Nanobody replacements against a cupin domain protein

The target is a cupin domain protein from Jiangella, possibly just one domain of it: MRIQRRGEQAITAPQVHDGPGELTIDRYFPGVSRLPVSVHVWEFPPGAGEGPHTHDEDDSLAELYLVVRGSVRVTSGDETAELHEGDALYAAPGEEHGVLNHTDRPATLVLVWGPPAVTAPGSPTR

The starting nanobody, numbered sequentially rather than by antibody convention: QVQLVESGGSLVQPGGSLRLSCAASGRTDSLMLMGWFRQAPGKEREFVAAIILKFGITNYADSAKGRFTLSRDNTKNTVYLQMNSLKPDDTAVYYCAASLLPFQKGRAEAYDYWGQGTQVTVSS

This is the structural model for those sequences.
């Protein structure tokens, strides 16, 4: 059994994808986990965010963002939505997305990310 | 703490090939990203290629696509940059870099550790 305590592998990351403010990124079992995905917990202070970006042919990654505390505004091109506790964003490879804590309270998101499944790399809706 | 050591820089003729190596030592189990940057005299340091160590996923600058191949060894502590079809414009000091986070691969500021560099010279 391996246990990681909250914050033990946390890193401070300013200007993630040219986004505002500074995020705290707690990496779960870095260098240890053999799961086909990586798991992070991201803390978004009020006004902080991840700038709009894509994971296309050079990045070949899919990301799931799950809101576990607070609320965030997500963007994809011209589309905007607000996510609350229990809501999630799925970003397929090549899909532009950004995440902003537009509120005056902290937000906490779980990120699960990795290469898409072997049956449909880069196209999870096939 | 992580130390990065580059090797393999040399003088080569245009059209030639060269393989650079970067060995990581120390607390390497936390590294998520390793990559290569280069700096020609009087120019800013520019991105060449990067690999996400866990997944083996590579990214290349447009100037490197189709000519350079980045790979890793079985231990994931060493990365290799195979450079083919070398041009005089590829002459630079090549720096190995590593990061604890896997994003913003093309930005030097996103990398936590740097090697001392290895000189590549392509004679004209």
């Amino acid at each position: 059994m391996r246990i990681q305590r909250r914050g033990e592998q946390a890193i401070t990351a300013p200007q993630v994808h040219d986004g505002p403010g500074e995020l705290t990124i707690d990496r779960y079992f870095p260098g240890v986990s053999r799961l086909p995905v990586s798991v992070h917990v991201w803390e978004f202070p009020p006004g902080a965010g991840e700038g709009p970006h894509t994971h296309d042919e050079d990045d070949s990654l899919a990301e799931l963002y799950l809101v576990v505390r607070g609320s965030v505004r997500v963007t994809s091109g011209d589309e905007t939505a607000e996510l609350h506790e229990g809501d999630a964003l799925y970003a397929a490879p090549g899909e532009e997305h950004g995440v902003l804590n537009h509120t005056d309270r902290p937000a906490t998101l779980v990120l699960v990310w990795g290469p898409p499944a072997v049956t449909a790399p880069g196209s999870p809706t096939r | 703490q992580v130390q990065l050591v580059e090797s393999g820089g040399s003088l080569v003729q245009p059209g030639g090939s060269l393989r650079l190596s970067c060995a990581a030592s120390g607390r390497t189990d936390s590294l998520m990203l390793m990559g290569w940057f280069r700096q020609a005299p009087g120019k800013e340091r520019e991105f060449v290629a990067a690999i996400i160590l866990k997944f083996g996923i590579t990214n290349y600058a447009d100037s490197a696509k189709g000519r350079f191949t980045l790979s890793r060894d079985n231990t994931k502590n060493t990365v290799y940059l195979q450079m083919n079809s070398l041009k005089p414009d590829d002459t630079a000091v090549y720096y190995c870099a590593a990061s604890l986070l896997p994003f913003q691969k093309g930005r030097a500021e996103a990398y936590d550790y740097w090697g001392q560099g290895t000189q590549v010279t392509v004679s004209s």

Every structure and verdict here comes from computation, not from measured affinity.

What happens if the nanobody takes Met32Glu in CDR1 and Leu100Gln in CDR3? Met32 lies against the target's Trp113, while Leu100 touches its Ile11 and hydrogen-bonds through the backbone to its Arg27. The candidate is a better predicted binder and becomes the incumbent. Gln100 preserves both interactions, and Glu32 trades Trp113 for a hydrogen bond to the target's His40. That polar partnership may explain the gain, though the replacements come as a pair.

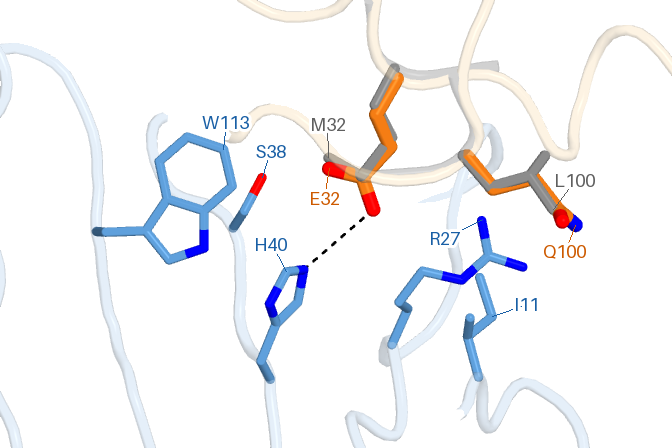
Met32Glu and Leu100Gln near target Ile11, Arg27, His40 and Trp113, with old side chains gray, new ones orange and target residues blue. Throughout, dashed lines are the polar contacts of just the one model drawn; the description keeps to bonds found in a majority of the models.

How does CDR3 respond to Leu101Trp and Phe103Tyr? Both old residues meet the target's Ile25, with Leu101 also reaching Ile11 and Phe103 reaching Trp42. The pair is predicted to diminish binding. Trp101 spreads onto the target's Ala13, Val16 and Trp42, while Tyr103 rests only on Val16, and binder residues 100 and 104 lose contacts. The bulky indole probably crowds its neighbors.

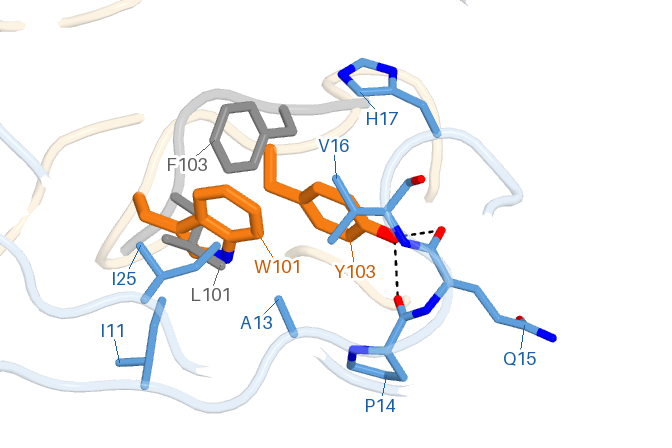
Leu101Trp and Phe103Tyr with target Ile11, Ala13, Val16 and Ile25.

What about Ile52Leu in CDR2 with Gln100Leu? Ile52 touches the target's Trp113, and Gln100 its Ile11 and Arg27. Predicted binding is about the same, so the incumbent stays. Leu52 turns to the target's Leu61, and Leu100 does what glutamine did, presumably because a backbone hydrogen bond needs no particular side chain.

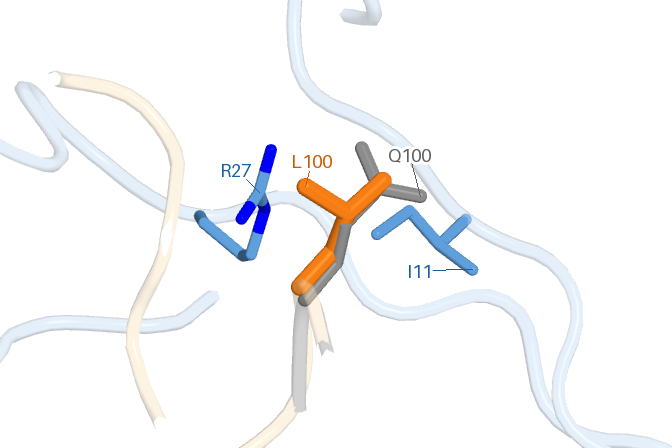
Gln100Leu beside target Ile11 and Arg27.

How do Lys54Trp and Ile57Met fare in CDR2? Lys54 hydrogen-bonds to the target backbone at Ser33 and Leu35, and Ile57 sits against target Leu61 and Pro115. This candidate is inferior by the score. Trp54 keeps the Leu35 bond and leans on target Ser33, Val37 and Ser38, while Met57 adds Ser60. The extra packing may not repay the lost Ser33 bond, since lysine's flexible amine suits backbone carbonyls.

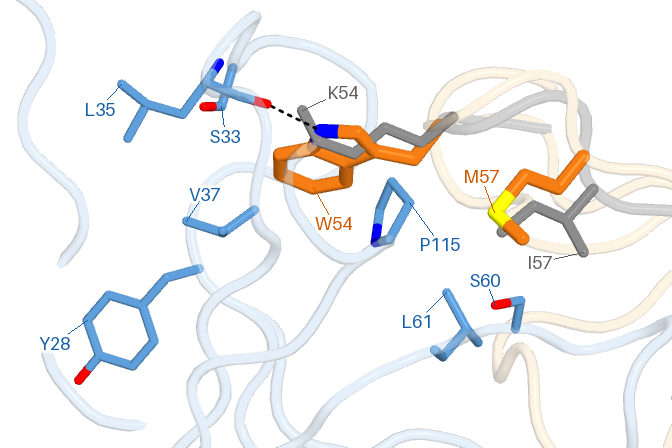
Lys54Trp and Ile57Met among target Ser33, Leu35, Val37, Leu61 and Pro115.

Where do Glu32Pro and Phe55Tyr lead? Glu32 bonds to the target's His40, and Phe55, in CDR2, nestles among target Pro36, Val37, Trp113, Gly114 and Pro115. The change is expected to reduce affinity. Tyr55 retains most of that packing and gains hydrogen bonds to target Pro36 and Ser38, but Pro32 has no lasting contact. Losing the His40 bond plausibly outweighs anything the hydroxyl offers.

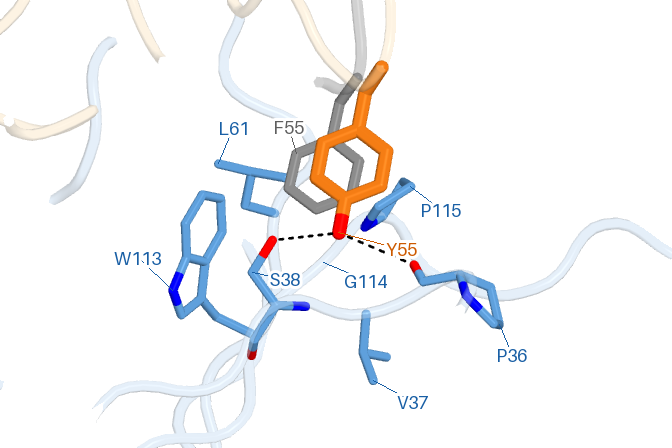
Phe55Tyr with target Pro36, Val37, Ser38, Trp113 and Pro115.

What follows from Phe55Ile and Asn59Asp, both in CDR2? Phe55 occupies the hydrophobic patch around the target's Trp113, and Asn59 hydrogen-bonds to the target's Asp56. The candidate is predicted to bind far worse. No reliable arrangement of the complex emerges, so there are no new contacts to read. Losing the aromatic ring could matter, as could placing a negative charge beside an acidic target loop.

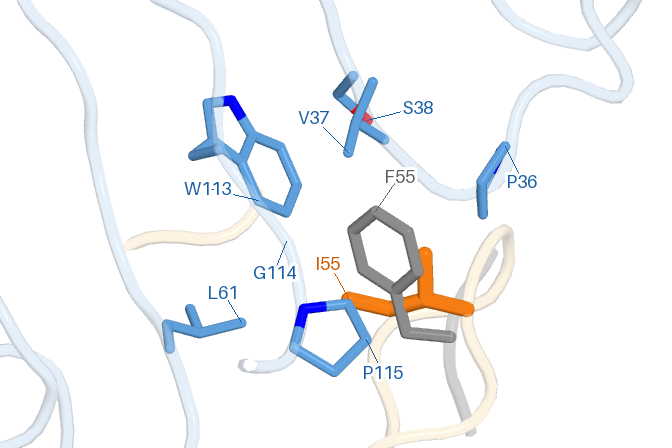
Phe55Ile alongside target Val37, Trp113, Gly114 and Pro115.

Suppose we make Glu32Met and, in CDR3, Arg107Tyr? Glu32 pairs with the target's His40, and Arg107 forms a salt bridge with its Asp18. The result is a much poorer predicted binder, again without a trustworthy placement. The starting design managed with methionine at 32, which casts suspicion on losing the salt bridge, though the two losses may compound.

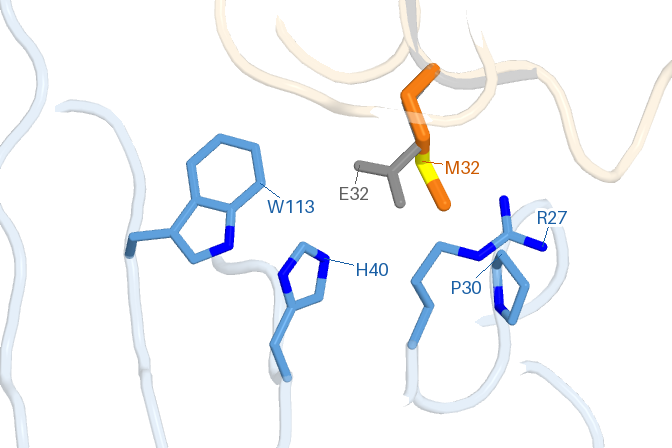
Glu32Met, laid onto the earlier design's pose, near target Arg27, His40 and Trp113.

What do Asp29Trp in CDR1 and Leu101Val do? Asp29 only grazes the target's Pro30 and Gly31, while Leu101 rests on its Ile11 and Ile25. Together they are predicted to diminish binding. Trp29 makes a backbone-to-backbone bond with target Gly31, and the binder's Gln100 engages target Arg27 more closely, but Val101 no longer reaches Ile25. Valine seems too short where tryptophan seemed too large.

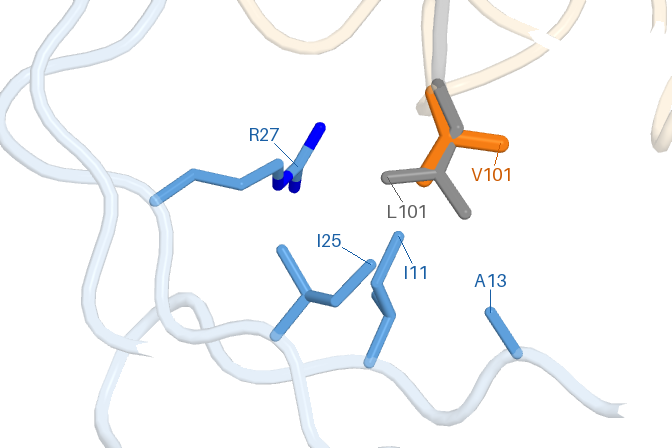
Leu101Val beside target Ile11, Ala13, Ile25 and Arg27.

And if the replacements are Glu32Asn and Gln100Ile? The old residues hydrogen-bond to the target's His40 and Arg27 respectively, and Gln100 also touches its Ile11. By the score, this candidate is far inferior. Asn32 merely brushes the target's Trp113, and Ile100 lies against Ile11 and Arg27 without the backbone bond. Asparagine is perhaps too short for His40, and isoleucine's branch near the main chain may disturb the loop.

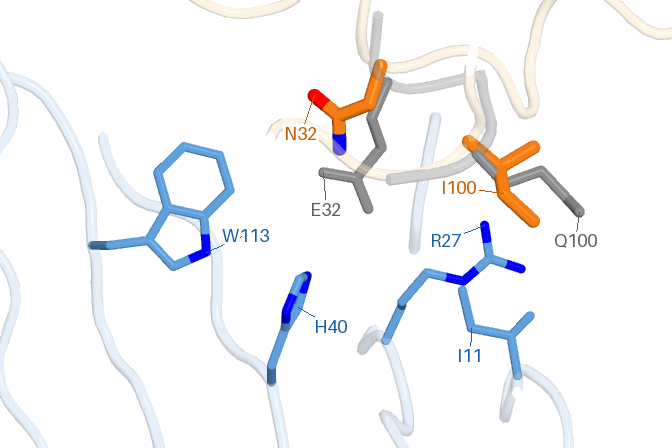
Gln100Ile and Glu32Asn with target Ile11, Arg27, His40 and Trp113.

How does Gln100Leu behave alongside Gln104Asn in CDR3? Gln100 meets the target's Ile11 and Arg27, while Gln104 lies against its His17 and hydrogen-bonds to that residue's backbone. Expected affinity hardly moves, and neither replacement is kept. Leu100 again preserves its contacts, and Asn104 keeps the bond but not the packing. Small gains by the binder's Asp29 and Phe103 may offset that loss.

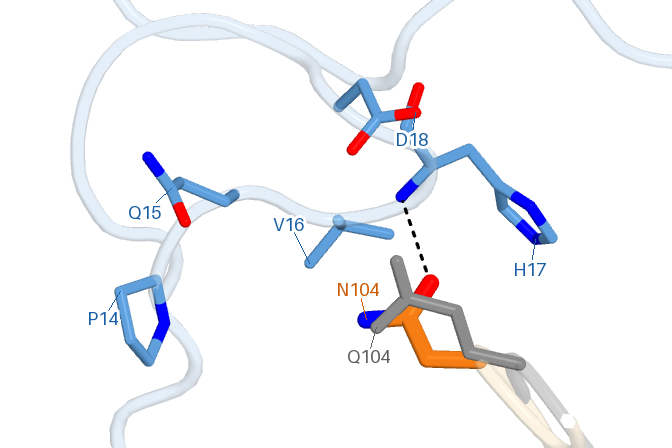
Gln104Asn next to target Val16, His17 and Asp18.

What comes of Ile57Leu with Lys105Tyr in CDR3? Ile57 touches the target's Leu61 and Pro115, and Lys105 forms a salt bridge with its Asp59. The pair is expected to reduce affinity sharply. Leu57 loses Pro115, and Tyr105 lies against the target's Glu57 with no charge to pair. This acidic loop probably favors a cation, though the lost packing may share the blame.

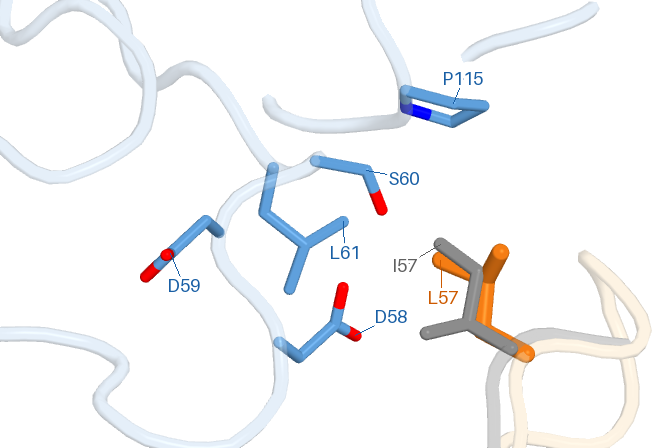
Ile57Leu near target Ser60, Leu61 and Pro115.

What would you expect of Gln104His and Ala110Ser, both in CDR3? Gln104 touches the target's His17 and bonds to its backbone, while Ala110 has no lasting target contact. The candidate is predicted to bind better and takes over as the incumbent. His104 keeps glutamine's interactions and adds the target's Val16, while Ser110 stays clear. The binder's Asp29 gains a backbone bond to target Gly31, and its Asn59 loses the bond to target Asp56. A ring that both packs and hydrogen-bonds is the likeliest explanation, but an indirect effect of serine cannot be excluded.

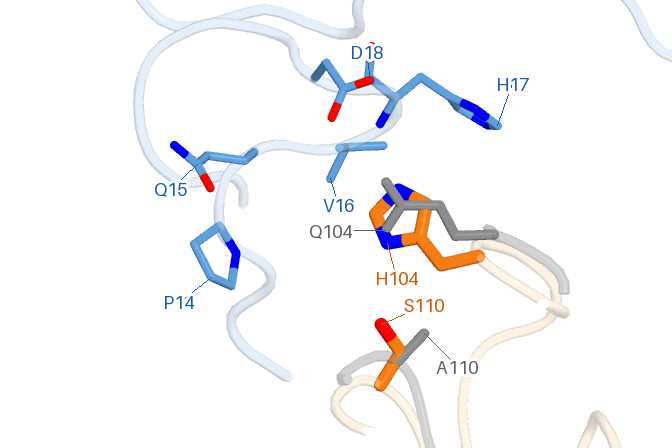
Gln104His and Ala110Ser with target Gln15, Val16, His17 and Asp18.

How do Ile52Val and Lys105Gly compare with this incumbent? Ile52 now only skims the target's Asp59, Leu61 and Trp113, while Lys105 still bridges to Asp59. They give a poorer predicted binder. Val52 brushes Trp113 and Gly105 has no steady partner. As with tyrosine at 105, the missing salt bridge is a plausible cause, and glycine may also loosen the loop.

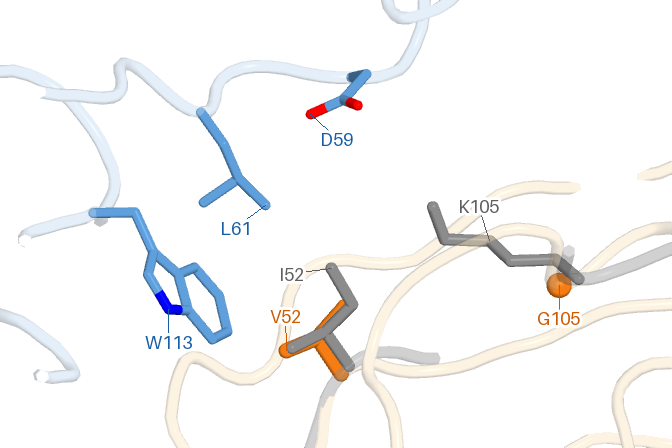
Ile52Val and Lys105Gly near target Asp59, Leu61 and Trp113.

What if Phe55Leu accompanies Asn59Asp? Phe55 covers the target's Val37, Trp113, Gly114 and Pro115, while Asn59 has only glancing contact with target Asp58 and Asp59. The replacements are predicted to diminish binding greatly. Leu55 loses Gly114, and the binder's new aspartate just grazes target Asp58. A flat ring may fit this patch better, or like charges may repel. Both candidates lacking an aromatic at 55 carry Asn59Asp, so we cannot separate the causes.

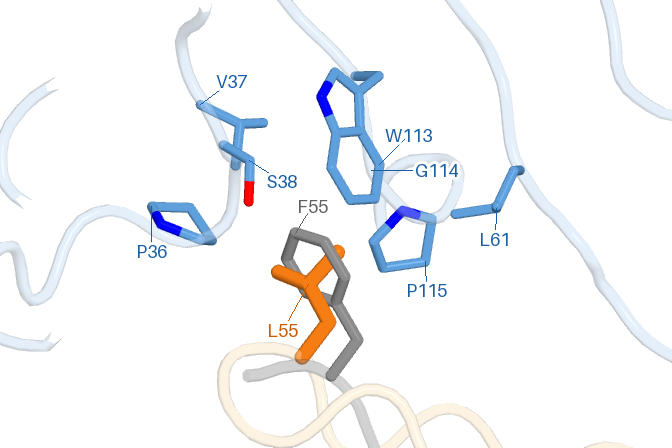
Phe55Leu among target Val37, Trp113, Gly114 and Pro115.

Where do Glu32Lys and Asn59Ala take us? Glu32 bonds to the target's His40, and Asn59 sits at the edge of its acidic loop. The candidate is far inferior by the score, with no dependable model of the complex. Reversing the charge probably forfeits the His40 bond and may repel the target's nearby Arg27, while alanine's share is unknown.

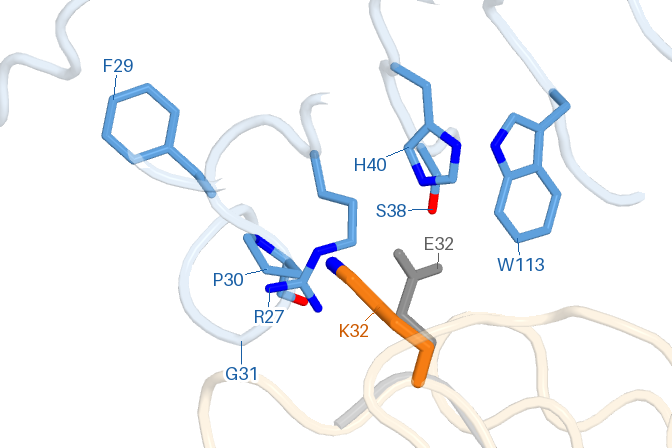
Glu32Lys, laid onto the earlier design's pose, near target Arg27, His40 and Trp113.

What is the effect of Thr58Met in CDR2 with His104Ser? Thr58 scarcely meets the target's Asp58, while His104 lies against its Val16 and His17 and bonds to the His17 backbone. The candidate is predicted to bind worse. Met58 remains peripheral, and Ser104 only brushes the target's His17. Serine is likely too short to supply either the packing or the bond.

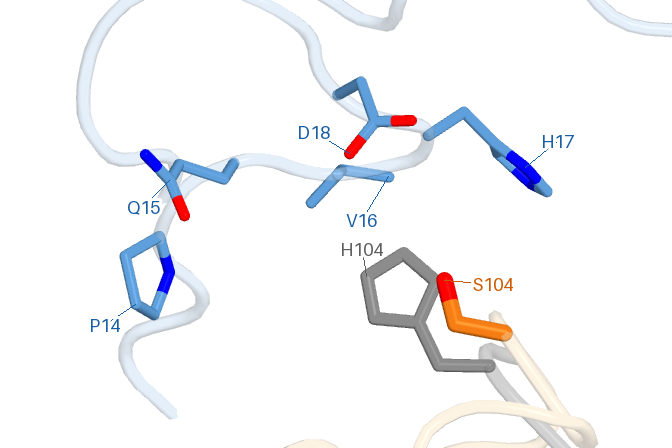
His104Ser beside target Val16, His17 and Asp18.

The best design overall carries Met32Glu, Leu100Gln, Gln104His and Ala110Ser. It is a far better predicted binder than the start, although its modelled interface is only moderately certain.

Its sequence is: QVQLVESGGSLVQPGGSLRLSCAASGRTDSLELMGWFRQAPGKEREFVAAIILKFGITNYADSAKGRFTLSRDNTKNTVYLQMNSLKPDDTAVYYCAASQLPFHKGRAESYDYWGQGTQVTVSS

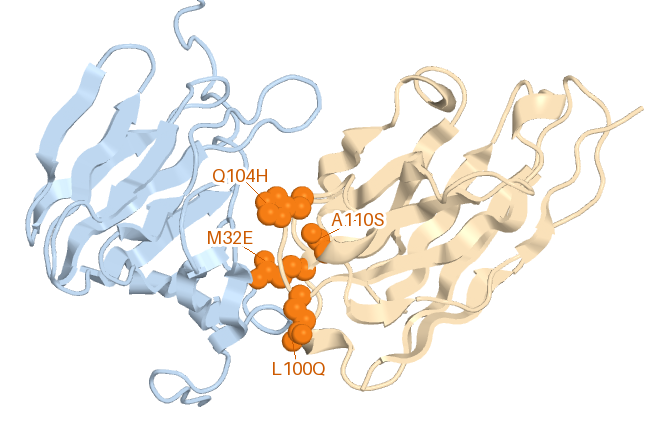
The whole final complex, with the target pale blue, the binder pale orange and side chains that differ from the start as orange spheres.

So what does this target want? The predictions favor hydrophobic contacts framed by well-placed polar groups. On the binder, Phe55 and Ile57 cover the target's surface around Trp113, Pro115 and Leu61, with Pro102 also against Trp113. Leu101 and Phe103 fit the patch formed by target Ile11, Val16, Ile25 and Trp42. Around these, the predictions favor glutamate at 32 for target His40, lysine at 54 for the target backbone, histidine at 104 for target Val16 and His17, and the positive Lys105 and Arg107 for target Asp59 and Asp18. Binder position 100 accepts glutamine or leucine, both of which keep the backbone bond to target Arg27.

Since replacements always came in pairs, the warnings are inferences. The predictions argue against giving up Glu32 or either salt bridge, resizing Leu101, putting serine at 104, or combining an aliphatic residue at 55 with an acid at 59. Nor do they reward bulk for its own sake: tryptophans at 54 and 101 touch more of the target, yet belong to poorer predicted binders.